Side-chain changes in a minibinder against a bacterial DUF952 protein

The starting design was a 94-residue minibinder that laid its strands, a helix and nearby loops against a bacterial DUF952 domain-containing protein.

Target sequence: MTDFFAFKLLPPEEWTRWRESGTFEGSPVDIADGYIHLSTRDQVRETAAKWFAQVDPTILAMVDLQPLGDLVKWEVSRGGALFPHVYGTIPLGAVAGHSKLRLGPDGKHVFPAGFD

Starting design: DADINDIYIKGIERNKETGKVIAHKEWGRYDADENTYTTAPAKNTFKSLDEMMEDLLTALLSFPGTFRIYFDRDGEDILVTTEEELKAMHKILQ

Computed backbone of the complex, before any changes:
């Protein structure tokens, strides 16, 4: 499966720095692992639940993978599924859209209606 | 109350021999918490016009109500906010 888009979840302060500098170098876990972690549309809710519980709001950035080219590697990770990893930085221009995810009454993030 | 994504399509270059498309765009966003609006230029290359329009449709459907597309047509910005409007623009551009 080859998707044109993947999703980055990040706290608001990292999003502010991305907007200000024009490029994203990674969250601390990304820097430690040596690549930026992204999720597919089908993976992103579980990623939010596992790693961003209680982070309100959490920024959802939709990343266009096309301008990233060969920096994108699809690698086996959580649950044996392929996840998109970026071996490099992500310019702000690659962000196709974003949303602030707020925690709902059930303690889970509320995603845009288009995510279902 | 909500953040807004504005995508300004400033120009579309087309290679007649390969079908490749270069979209010259400007990404604008409104941050509702800070009450600020910022812009950044962007350039994307697509294999075809169809691929570019599928890209925009995916973004539009992902962020309903908070994603606005402006196409520059002879110095006038034409606002597109729905799938139906985007499909109409696609036909115009073909």
């Amino acid at each position: 499966m080859t998707d044109f888009f993947a999703f980055k979840l990040l706290p608001p302060e990292e999003w502010t720095r991305w907007r200000e500098s024009g490029t994203f170098e990674g969250s601390p876990v990304d820097i430690a692992d040596g690549y930026i972690h992204l999720s597919t549309r089908d993976q992103v809710r579980e990623t939010a639940a596992k790693w961003f519980a209680q982070v309100d709001p959490t920024i959802l950035a939709m990343v266009d993978l096309q301008p990233l080219g060969d920096l994108v590697k699809w690698e086996v990770s959580r649950g044996g599924a392929l996840f998109p990893h970026v071996y490099g930085t992500i310019p702000l221009g690659a962000v196709a859209g974003h949303s602030k995810l707020r925690l709902g009454p059930d303690g889970k993030h509320v995603f845009p209606a288009g995510f279902d | 109350d909500a953040d807004i994504n504005d995508i300004y399509i400033k120009g579309i270059e087309r290679n007649k021999e390969t079908g490749k498309v270069i979209a010259h765009k400007e990404w604008g966003r409104y941050d509702a918490d800070e009450n600020t609006y910022t812009t950044a230029p962007a350039k994307n290359t697509f294999k075809s016009l169809d691929e570019m329009m599928e890209d925009l449709l995916t973004a539009l459907l992902s962020f309903p109500g908070t994603f606005r597309i402006y196409f520059d047509r002879d110095g006038e910005d034409i606002l597109v906010t729905t799938e139906e409007e985007l499909k109409a623009m696609h036909k115009i551009l073909q």

On the polar side of the interface, binder D3, D31, D33 and E34 formed salt bridges with a basic patch made of target R19, K100 and R102, while binder N5 and R29 met target H98. On the more hydrophobic side, the binder's helix crossed target F4, F5 and M62, and binder F63 rested against the target's strands just beyond it. All structures and outcomes described here were computed, and none was measured.

The first mutant, F63I, was far less likely to bind than the start, by the model. The phenylalanine had reached from a binder loop to target M62, G97, H98, S99 and P112. With isoleucine the binder could not be placed reliably, which suggests that a smaller, branched side chain was a poor substitute for the ring.

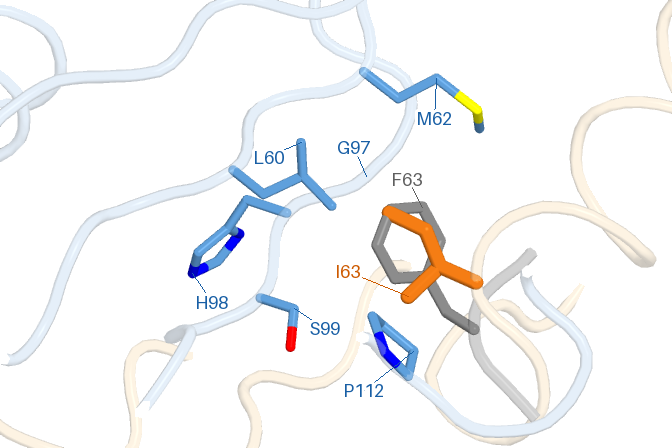
F63I is shown with the old side chain in gray, the new one in orange, and target L60, M62, G97, H98, S99 and P112 in blue. Here and below, any dashes link polar atoms that lie close in one sampled model; the text counts only contacts that most of the models share.

A59M, in the binder's helix, gave a predicted gain. Alanine had only grazed target M62 and A96, whereas methionine settled against both and against F5. Fuller contact with this hydrophobic patch may have helped, though hydrogen bonds also appeared elsewhere, from binder T36 to target R19 and from binder N44 to target Q66. This mutant became the best design so far.

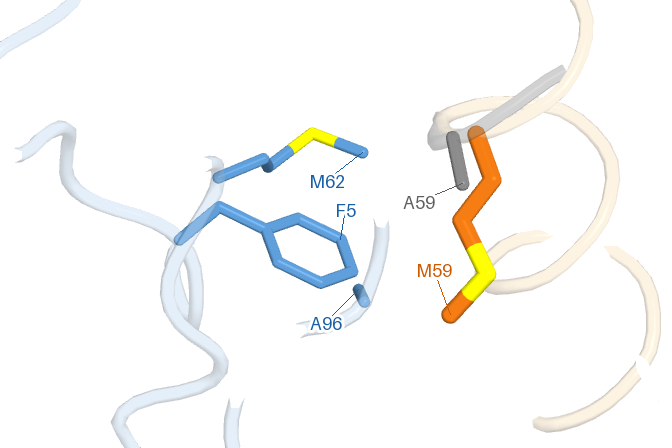
A59M is shown with target F5, M62 and A96.

Adding F46N, in the binder's third strand, reduced predicted binding. Phenylalanine had just brushed target Q66, and asparagine made no lasting contact. So small a local change explains little, although farther away binder D3 lost its salt bridge to target K100. The mutation was dropped.

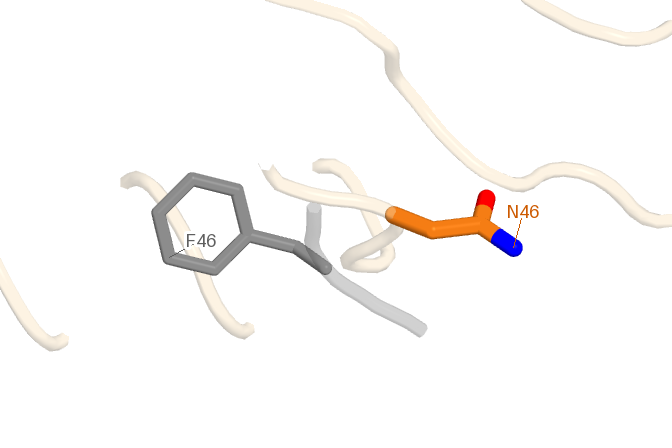
F46N is shown with the old binder laid onto the new pose and no target residue near enough to draw.

With F63L, predicted affinity was much lower than for the A59M design. Leucine still reached target M62, G97 and H98, but gave up the ring's contacts with L60, S99, P112 and F115. Hydrophobic character alone seemed insufficient on a surface this broad, and F63 stayed.

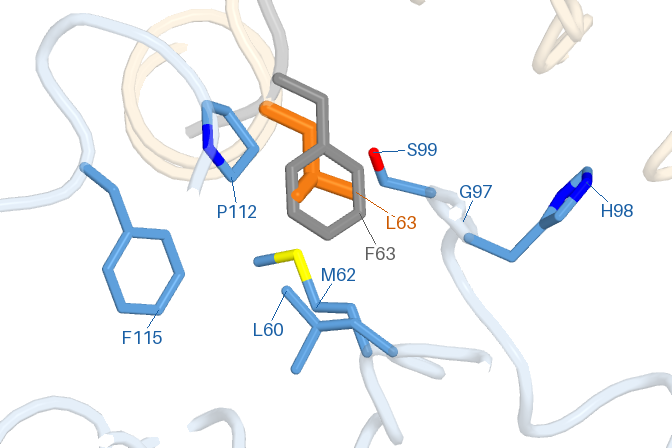
F63L is shown with target L60, M62, G97, H98, S99, P112 and F115.

D31E, in the binder's second strand, left predicted binding essentially unchanged. The longer acid kept the salt bridges to target R19 and K100 and added hydrogen bonds to W15 and H98, while binder E34 and T36 lost theirs to target T16 and R19. These changes may have cancelled out, and aspartate was retained.

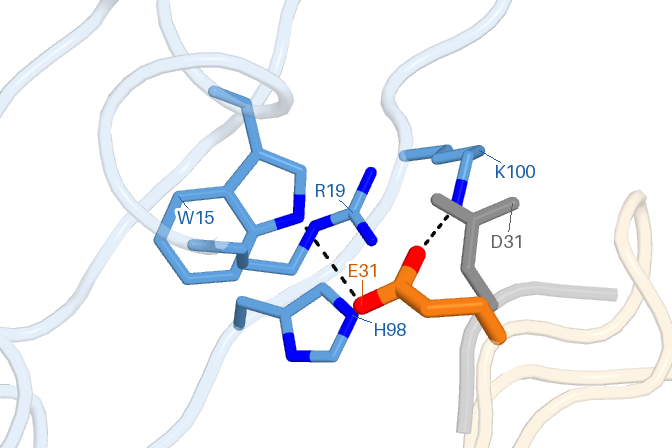
D31E is shown with target W15, R19, H98 and K100.

D55S, in the helix, improved predicted binding. Aspartate had lain against target F5, close to the like charge of target D64. Serine hardly reached F5, and some contacts elsewhere disappeared, so the benefit probably came from relieving repulsion. A59M + D55S became the best design so far.

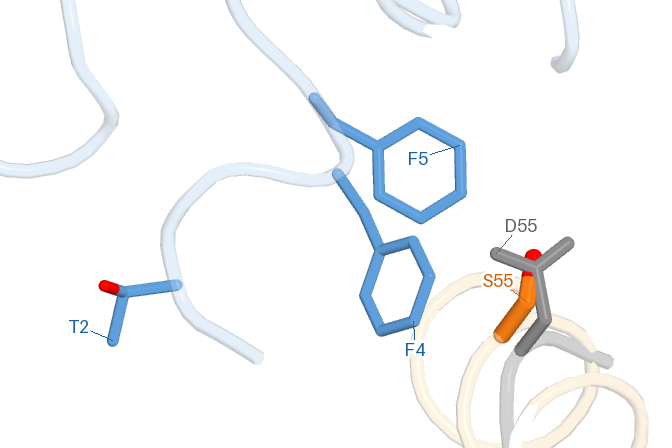
D55S is shown with target T2, F4 and F5.

On that background, F46I brought a predicted loss and was set aside. The ring's faint contacts with target F4 and Q66 vanished, and binder E51 came away from target F4. An aromatic ring here may help hold this part of the binder in shape, something its direct contacts would not reveal.

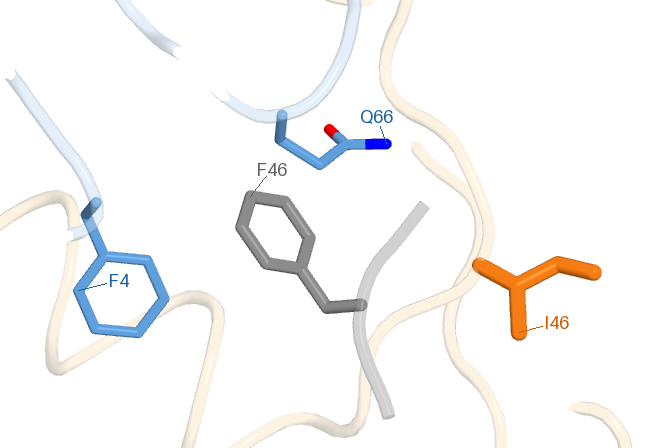
F46I is shown with target F4 and Q66.

The helix mutant E51L was about as likely to bind as the best design so far, by the model. Leucine leaned on target F4 as glutamate had, and also reached M1. Contact with a chain end, which is often mobile, may be worth little. E51 was kept.

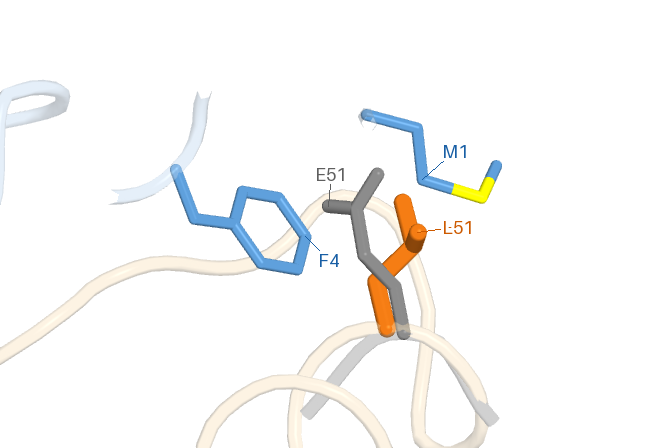
E51L is shown with target M1 and F4.

Predicted affinity was higher with R29F, in the second strand. Arginine had stretched along target W15, V95 and H98 and hydrogen-bonded to the V95 backbone. Phenylalanine gave up that bond, kept the other contacts and added target L92. A neutral ring plausibly suited this largely hydrophobic patch better than a positive charge near target R19, and binder E34 and T36 also regained their hydrogen bonds. The best design so far now carried R29F + D55S + A59M.

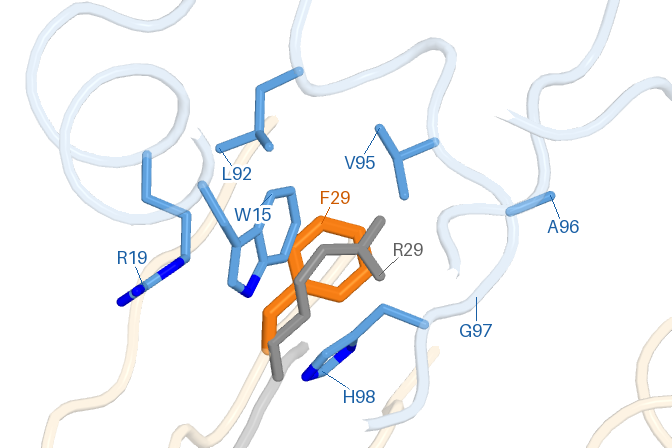
R29F is shown with target W15, R19, L92, V95, A96, G97 and H98.

F46Y made no clear difference to predicted binding and was not carried forward. Tyrosine skimmed target D64 where phenylalanine had skimmed Q66. Set beside the asparagine and isoleucine mutants, this suggested that the aromatic ring mattered more than any particular contact it made with the target.

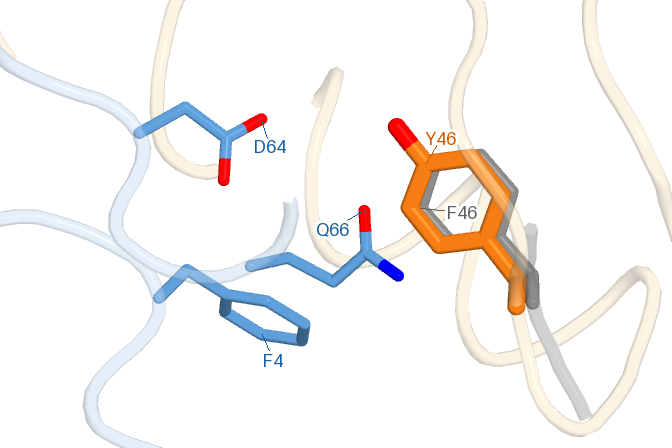
F46Y is shown with target F4, D64 and Q66.

D3L, in the binder's opening loop, lowered predicted affinity. Leucine lay against target H98, S99 and K100, but could not replace aspartate's hydrogen bond to H98 or its salt bridge with K100. Binder N5 also lost a hydrogen bond to target H98. Polar pairing appeared to matter more here than added hydrophobic surface, and D3 remained.

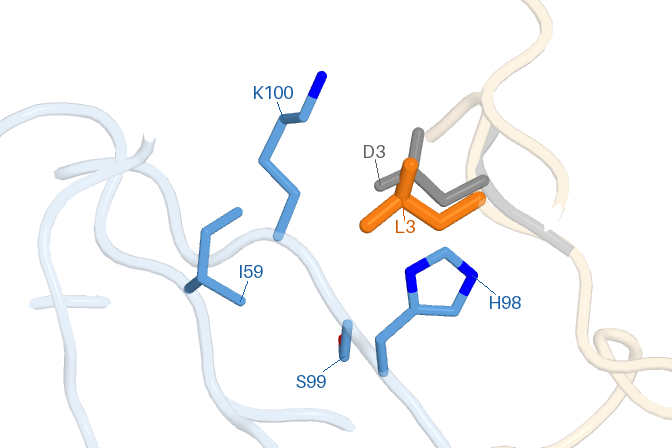
D3L is shown with target I59, H98, S99 and K100.

M59V produced a predicted loss. Valine still touched target F5 and M62 but fell short of A96, which binder F67 now met. The shorter reach or the awkward fit of a beta-branched residue in a helix could have contributed, but the contacts did not settle the cause. Methionine stayed.

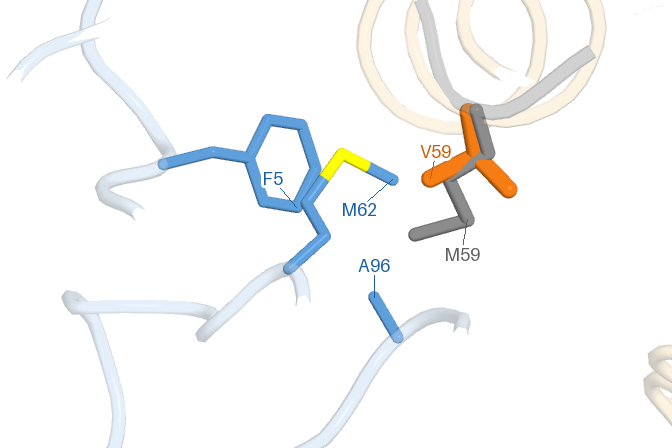
M59V is shown with target F5, M62 and A96.

Predicted binding was about the same with W27V, in the second strand. Tryptophan had covered target G93, V95 and A96 and hydrogen-bonded to the G93 backbone, while valine made only glancing contact with L92, G93 and V95. New contacts elsewhere, with target F4 and L60, may have compensated. The mutation was not adopted.

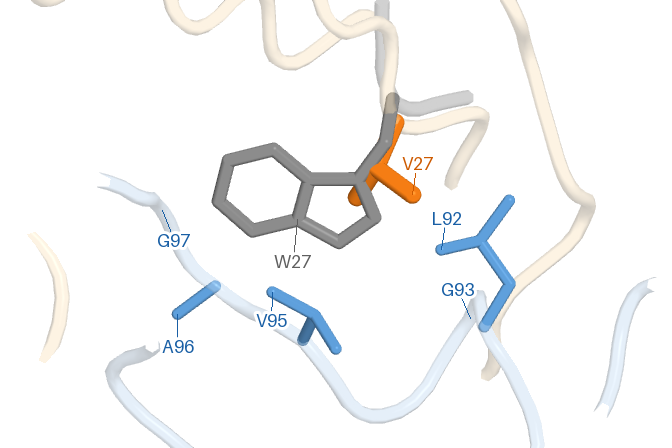
W27V is shown with target L92, G93, V95, A96 and G97.

S62F, at the end of the helix, yielded neither a predicted gain nor a loss. Serine had hydrogen-bonded to target R41 and touched M62. Phenylalanine traded the bond for broad contact with target F7, R41, M62, G114 and F115, apparently an even exchange, so S62 was kept.

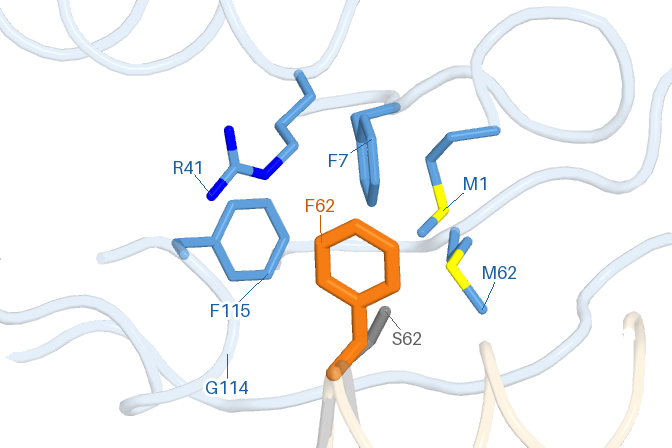
S62F is shown with target M1, F7, R41, M62, G114 and F115.

F63A sharply reduced predicted binding and was discarded. Phenylalanine had spanned target M62, G97, H98 and S99, but alanine reached only M62. Binder P64 picked up contacts with target L60 and M62, seemingly without making up for the missing ring.

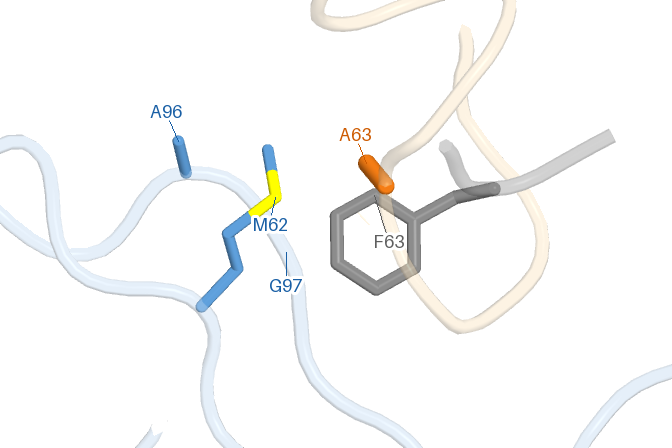
F63A is shown with target M62, A96 and G97, with the old binder laid onto the new pose.

With A42I, in the third strand, predicted affinity held level. Isoleucine kept alanine's contact with target G93 and extended to P67. The extra surface may have been too exposed to add much, and alanine was retained.

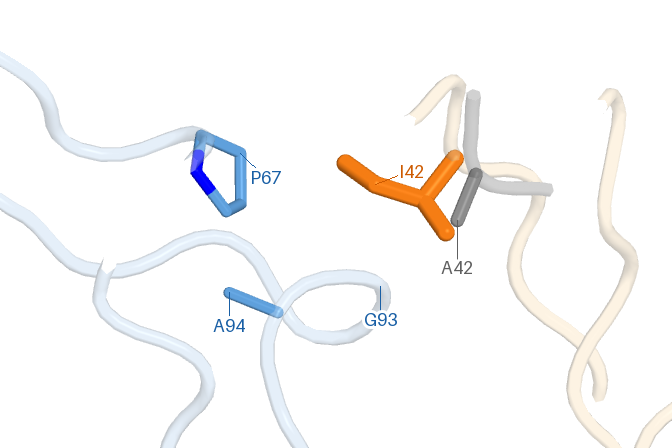
A42I is shown with target P67, G93 and A94.

M59P left predicted binding roughly unchanged and was not taken up. Proline kept methionine's contacts with target F5 and M62 and lost A96, just as valine had. The contacts therefore do not explain why the two fared differently. Nor does a simple argument from helix stability, since proline usually disturbs a helix more than valine does.

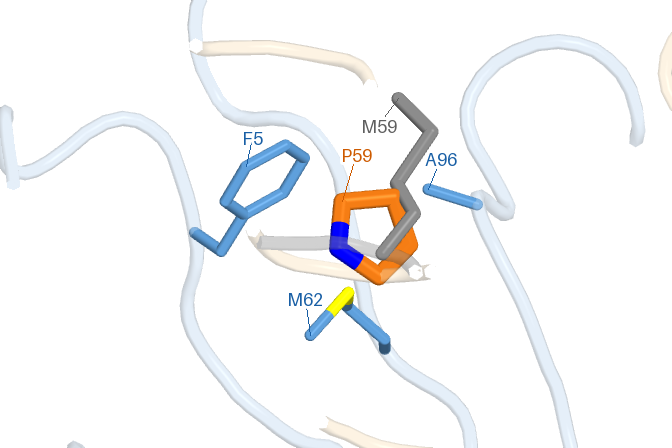
M59P is shown with target F5, M62 and A96.

The best design overall carried R29F + D55S + A59M. By the model it was far more likely to bind than the start, and its interface was predicted with confidence.

Final design: DADINDIYIKGIERNKETGKVIAHKEWGFYDADENTYTTAPAKNTFKSLDEMMESLLTMLLSFPGTFRIYFDRDGEDILVTTEEELKAMHKILQ

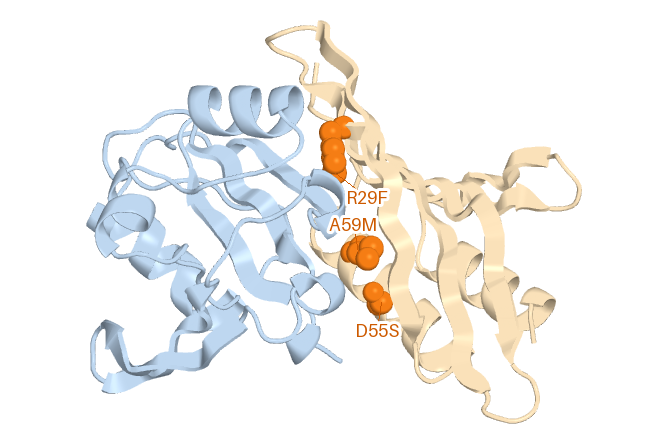
The whole final complex is shown with the target in pale blue, the binder in pale orange and the side chains that differ from the start as orange spheres.

Against this target, the predictions favor phenylalanine at binder position 63, spread over target M62 and G97 to S99, where isoleucine, leucine and alanine each brought a large predicted loss. They favor another phenylalanine at binder position 29, against target W15, L92, V95 and H98. In the binder's helix, they favor a small neutral residue over an acid at 55, near target D64, and methionine over alanine or valine at 59, facing target F5 and M62, although proline was tolerated there.

On the polar side, the predictions favor acids facing the target's basic patch: aspartate at binder position 3 for target H98 and K100, and either aspartate or glutamate at 31 for target R19 and K100. They also favor an aromatic residue at binder position 46, despite its scant contact. Larger or more hydrophobic side chains at binder positions 42, 51 and 62 offered no predicted gain, and the tryptophan at 27 could give way to valine. The changes to avoid, by the model, are removing the ring at 63 or 46, replacing the acid at 3 with a hydrophobic residue, and placing negative charge beside target D64.